# Side-chain replacements in a nanobody against a bacterial cupin

The starting design is a 118-residue nanobody modelled against an (S)-ureidoglycine aminohydrolase cupin domain-containing protein from Pseudomonadota.

Target sequence: MSITQLSTSLRQQDMQAIGPVTNLGAIIESGDVQAYALGTFGAPTDPVSAGYFGVTRGVFRMTYPFNEQATVVHGVVKLTDVAAGTSVTYRAGDSWFVTQGTEVLWEIESDFFIKHFFAVVK

Starting nanobody: EVQLVESGGGLVQPGRSLTLSCAASGFTLSNLMAGWYRQAPGKQRELVAAIFNDEGYYADSVKGRFTISRDNAKNSIYLQMNSLRPEDTALYYCAAAPAFNFRNPEYWGQGTQVTVSS

Numbering runs sequentially along each chain, without an antibody scheme. All structures and binding effects here are predictions, not measurements.

CDR3 covers the target's helical N23 and L24 and reaches M62, P65 and F66. CDR2 meets a target strand at A17 and I18. The target's A43–D46 loop rests against binder residues M33, L47, Y57 and R103. Each trial changes the binder, starting from the best design so far, called the parent.

## Trial 1: M33→H

M33 in CDR1 rests against the target's T45. If I had to sum up the prediction for M33→H, it'd be much worse. No reliable pose emerges, but a rigid, polar ring may be a poor substitute for flexible methionine.

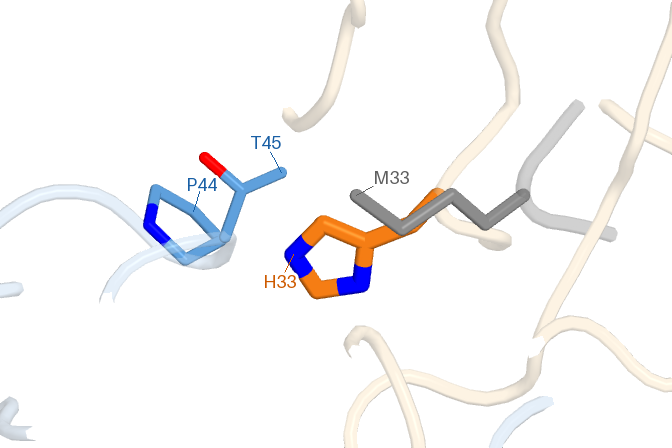
M33→H near target P44 and T45, with the old side chain gray, the new one orange and target residues blue. Throughout, dashed lines are the polar contacts of just the one model drawn; only those that persist from model to model count as bonds in the text.

## Trial 2: M33→I

This replacement keeps the side chain facing target T45 hydrophobic. According to the prediction, M33→I makes the binder far worse at holding the target. Its placement is again uncertain. Since histidine and isoleucine both fail, methionine's reach and unbranched shape probably matter beyond greasiness alone.

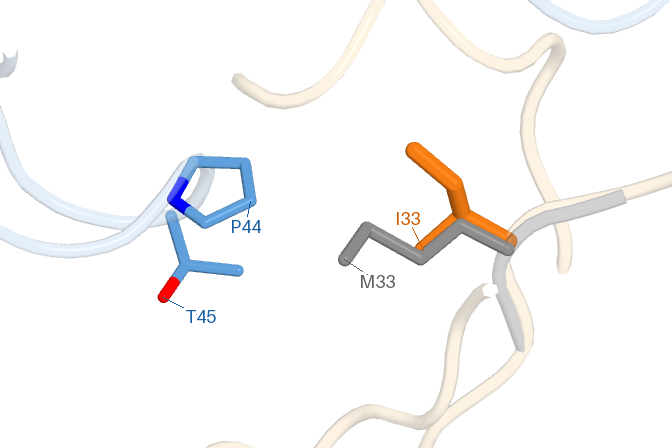
M33→I laid onto the parent's pose, beside target P44 and T45.

## Trial 3: F100→V

F100 in CDR3 sits among target L24, M62, P65 and F66. If F100→V is engineered into this binder, the target is expected to find it a much looser partner. There is no dependable pose, though valine may be too short, or branch too near the backbone, for this hydrophobic patch.

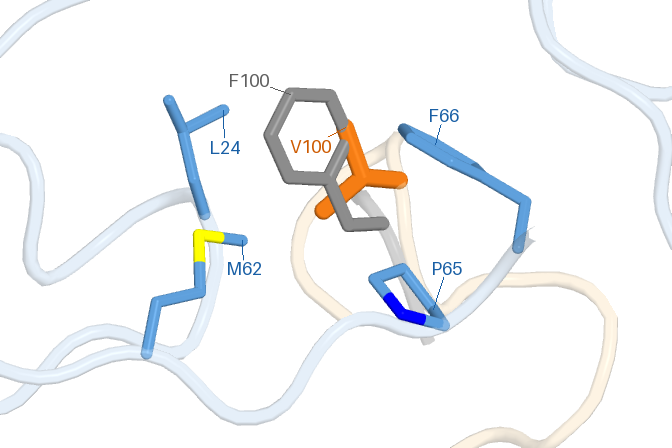
F100→V among target L24, M62, P65 and F66.

## Trial 4: N31→G and M33→V

N31 only grazes target N23, while M33 leans on T45. For this variant, the modelled interface binds far worse. The nanobody cannot be placed with confidence. Losing methionine fits the earlier results, but glycine's extra backbone freedom could also contribute.

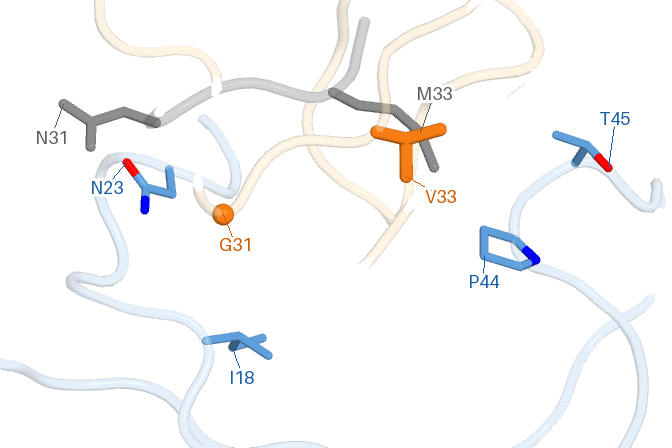
N31→G and M33→V with target I18, N23, P44 and T45.

## Trial 5: N31→Y

Here N31, at the edge of target N23, changes alone. Per the model, N31→Y probably impairs recognition of the target. The pose is too uncertain for contacts to explain why.

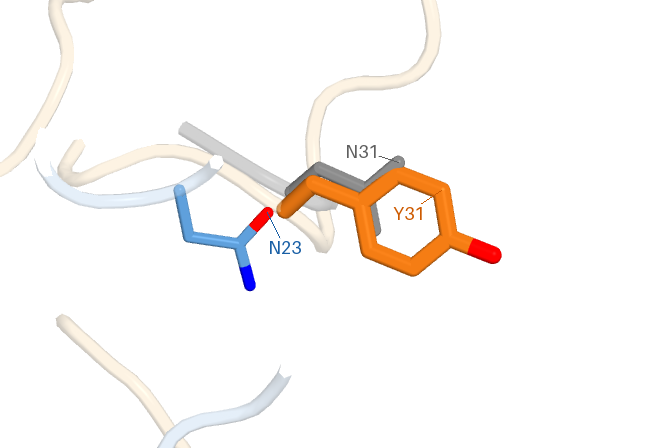
N31→Y beside target N23.

## Trial 6: A50→Y and N53→I

Let's talk about A50→Y and N53→I in CDR2. A50 just reaches target T45, while N53 hydrogen-bonds to the backbone of target A17 and lies against I18. The pair badly hurts predicted binding, leaving no trustworthy pose. Tyrosine might crowd the T45 loop, but the two effects cannot be separated.

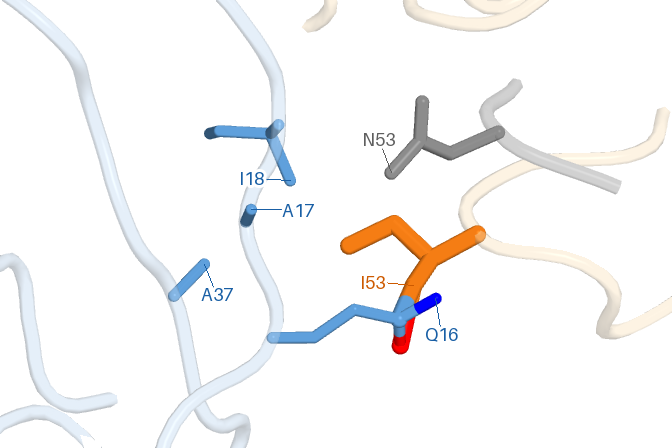
N53→I with target Q16, A17, I18 and A37.

## Trial 7: N53→L

The parent is still the starting design, with N53 bonded to target A17 and touching I18. In a word, the prediction for N53→L is better, and this becomes the parent.

Leucine gives up the hydrogen bond and keeps the I18 contact. An amide must shed water to bond at an interface, so its net contribution can be small. A nonpolar neighbor for I18 is plausibly worth more.

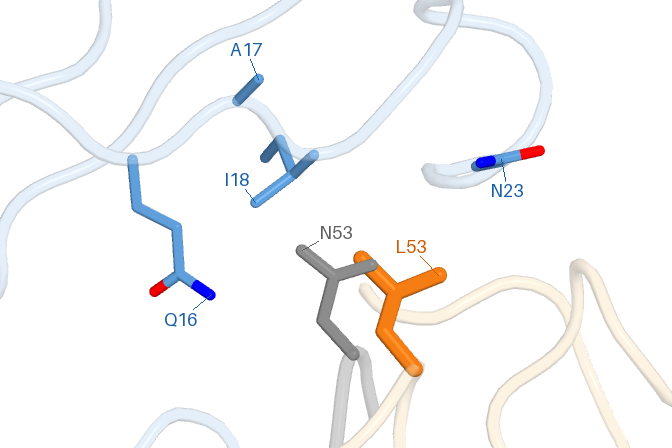
N53→L with target Q16, A17, I18 and N23.

## Trial 8: A99→L and N101→L

A99 shares a backbone hydrogen bond with target N23, and N101 skims G25 and P65. According to the prediction, these replacements make the binder better at holding the target. Both carry forward.

L99 keeps the backbone bond and adds contacts with target L24 and P44, while L101 settles against G25. The binder's F52 loses touch with target L24. Broader nonpolar coverage by CDR3 likely outweighs that loss, though neither leucine can be credited alone.

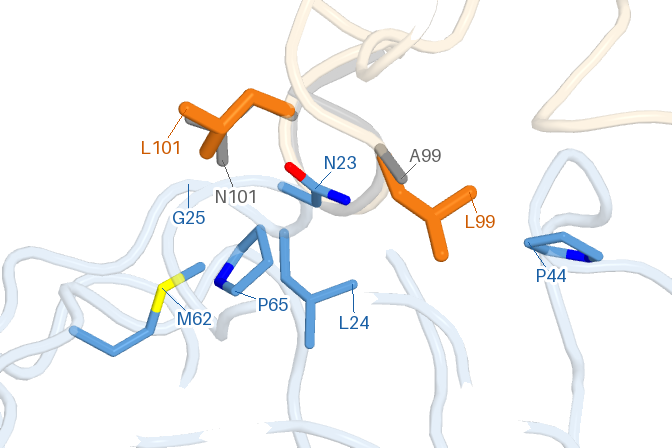
A99→L and N101→L with target N23, L24, G25, P44, M62 and P65.

## Trial 9: F100→L

In this parent, F100 contacts target L24, M62 and F66, and its backbone hydrogen-bonds to that of L24. With F100→L built in, the target is predicted to find the binder a tighter partner. This is the new parent.

Leucine keeps the same partners, so contacts alone don't explain the gain. It is longer than valine and branches farther out, and may fit the patch more comfortably than a flat ring.

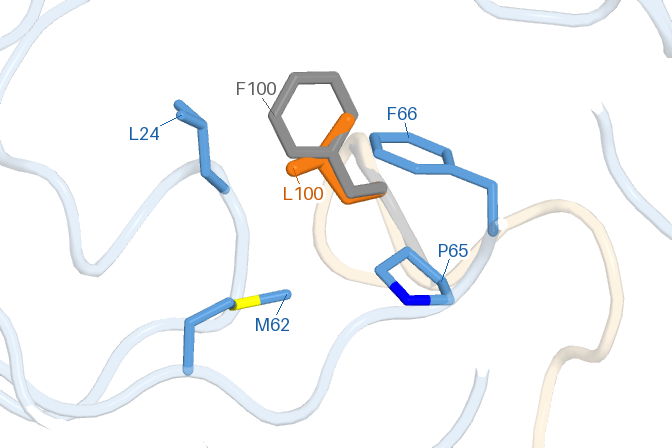
F100→L among target L24, M62, P65 and F66.

## Trial 10: N31→F and P98→D

N31 now rests on target N23, and P98 lies against L24 and G25. For this variant, the computed interface binds much worse.

F31 scarcely reaches N23, and D98 touches N23 and G25 but not L24. The binder also loses L100's backbone bond and L101's contact with G25. Proline may have held CDR3 in shape, although F31 could share the blame.

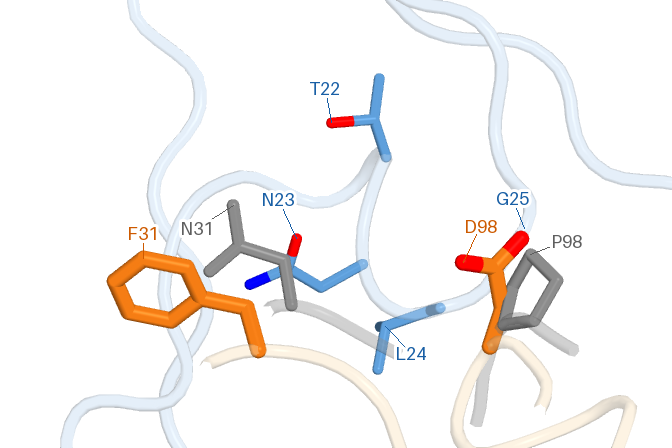
N31→F and P98→D with target T22, N23, L24 and G25.

## Trial 11: R103→M

R103 hydrogen-bonds to the backbone of target P44 and D46 and touches V121. Per the model, R103→M probably leaves recognition about intact, and the parent stays.

Methionine trades those interactions for contact with target T45. Nonpolar packing may roughly repay the lost bonds, given the cost of stripping water from arginine.

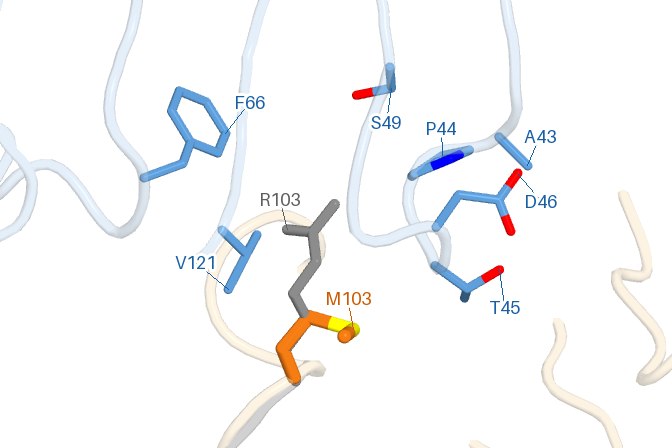
R103→M with target A43–D46, S49, F66 and V121.

## Trial 12: L100→I

Let's talk about L100→I, which puts an isomer where leucine meets target L24, M62 and F66. It sharply hurts predicted binding.

Isoleucine touches those residues and P65 too, but the backbone bond to L24 disappears, as does binder L101's contact with G25. Like valine, isoleucine branches at the beta carbon, which may disturb the loop's backbone.

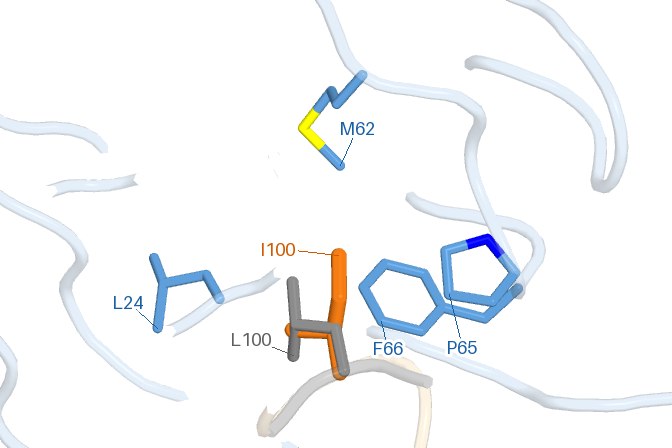
L100→I among target L24, M62, P65 and F66.

## Trial 13: L99→D

L99 bonds through its backbone to target N23 and nestles against L24 and P44. Summed up briefly, the prediction for L99→D is far worse. No convincing pose results. A carboxylate would presumably lose water beside these nonpolar residues and gain little in return.

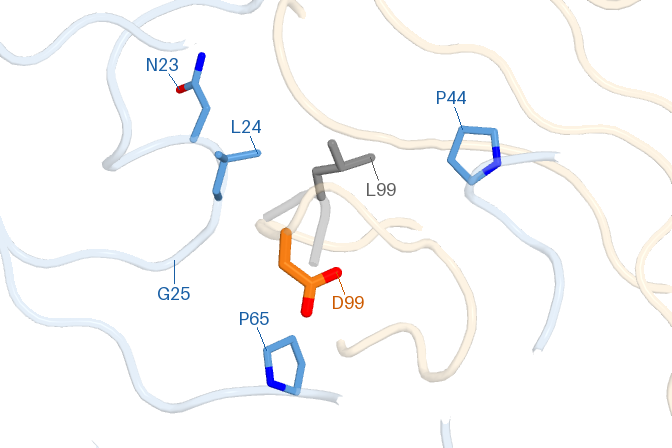
L99→D with target N23, L24, G25, P44 and P65.

## Trial 14: L100→K

L100 occupies the target's L24, M62 and F66 patch. According to the prediction, L100→K makes the binder much worse at holding the target.

Lysine preserves those contacts and the backbone bond, but brings its positive charge near target K115. Repulsion and partial burial of the charge are the likely costs.

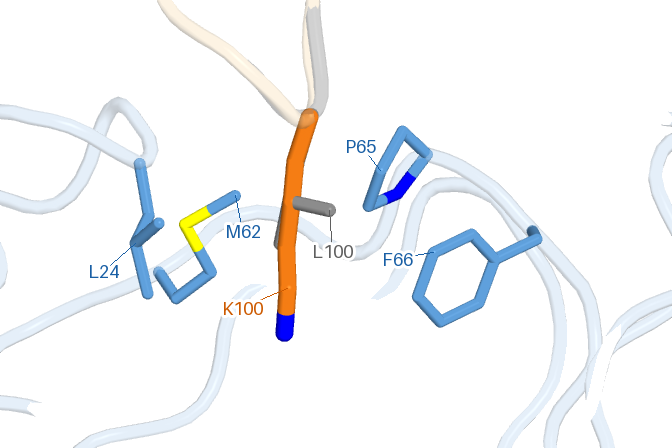
L100→K among target L24, M62, P65 and F66.

## Trial 15: N31→S and A50→S

N31 lies against target N23, and A50 brushes T45. With both serines engineered in, the target is expected to find a far looser partner.

Each serine only grazes its respective neighbor. Binder F102 gains contact with target T45, while L100 loses M62. This suggests a shift in how CDR3 sits, which cannot be assigned to either replacement.

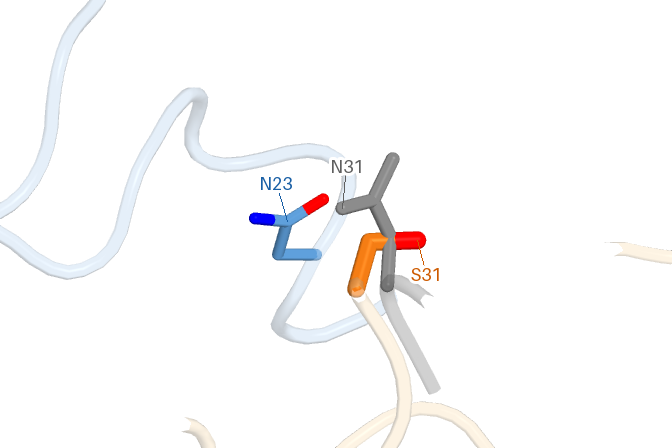
N31→S beside target N23.

## Trial 16: N31→R and R103→L

N31 contacts target N23, while R103 bonds to the P44 and D46 backbone and meets V121. For this variant, the modelled interface binds about the same, so the parent is kept.

R31 still rests on N23, and L103 touches T45 and V121. Binder Y57 gains target T45, and L101 exchanges G25 for P65. Packing may again offset the lost hydrogen bonds, though the replacements could also mask each other.

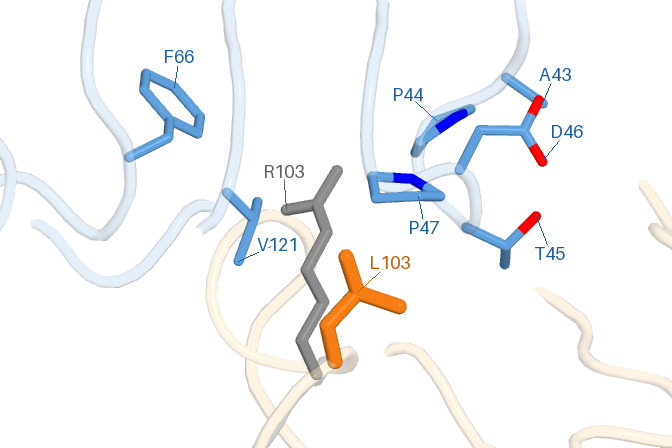
R103→L with target A43–P47, F66 and V121.

## The resulting design

The best design comes from trial 9 and carries N53→L, A99→L, F100→L and N101→L. Its predicted binding is far better than the start's, and its interface is confidently modelled.

Final sequence: EVQLVESGGGLVQPGRSLTLSCAASGFTLSNLMAGWYRQAPGKQRELVAAIFLDEGYYADSVKGRFTISRDNAKNSIYLQMNSLRPEDTALYYCAAAPLLLFRNPEYWGQGTQVTVSS

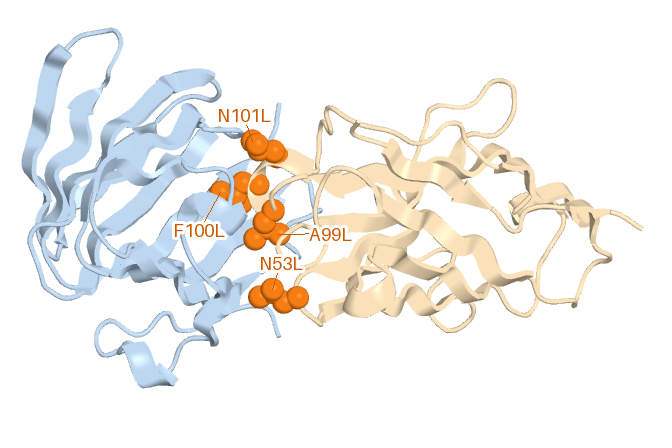
The final complex, with the target pale blue, the binder pale orange and the changed side chains as orange spheres.

## What this target wants from a binder

The predictions favor a nonpolar CDR3 whose backbone at 99 and 100 hydrogen-bonds to target N23 and L24. Leucine is the best residue tried at 100, facing target L24, M62 and F66. Leucines at 99 and 101 help as a pair, and leucine at 53 suits target I18.

They also favor keeping M33 against target T45. Binder L47, F52 and Y57 complete the interface but are untested. Position 103 is more permissive, accepting either arginine's hydrogen bonds or methionine's packing.

The modelled results argue against beta-branching or lysine at 100, aspartate at 99 and tyrosine at 31. P98 and A50 are sensible to retain, although that evidence comes only from paired replacements.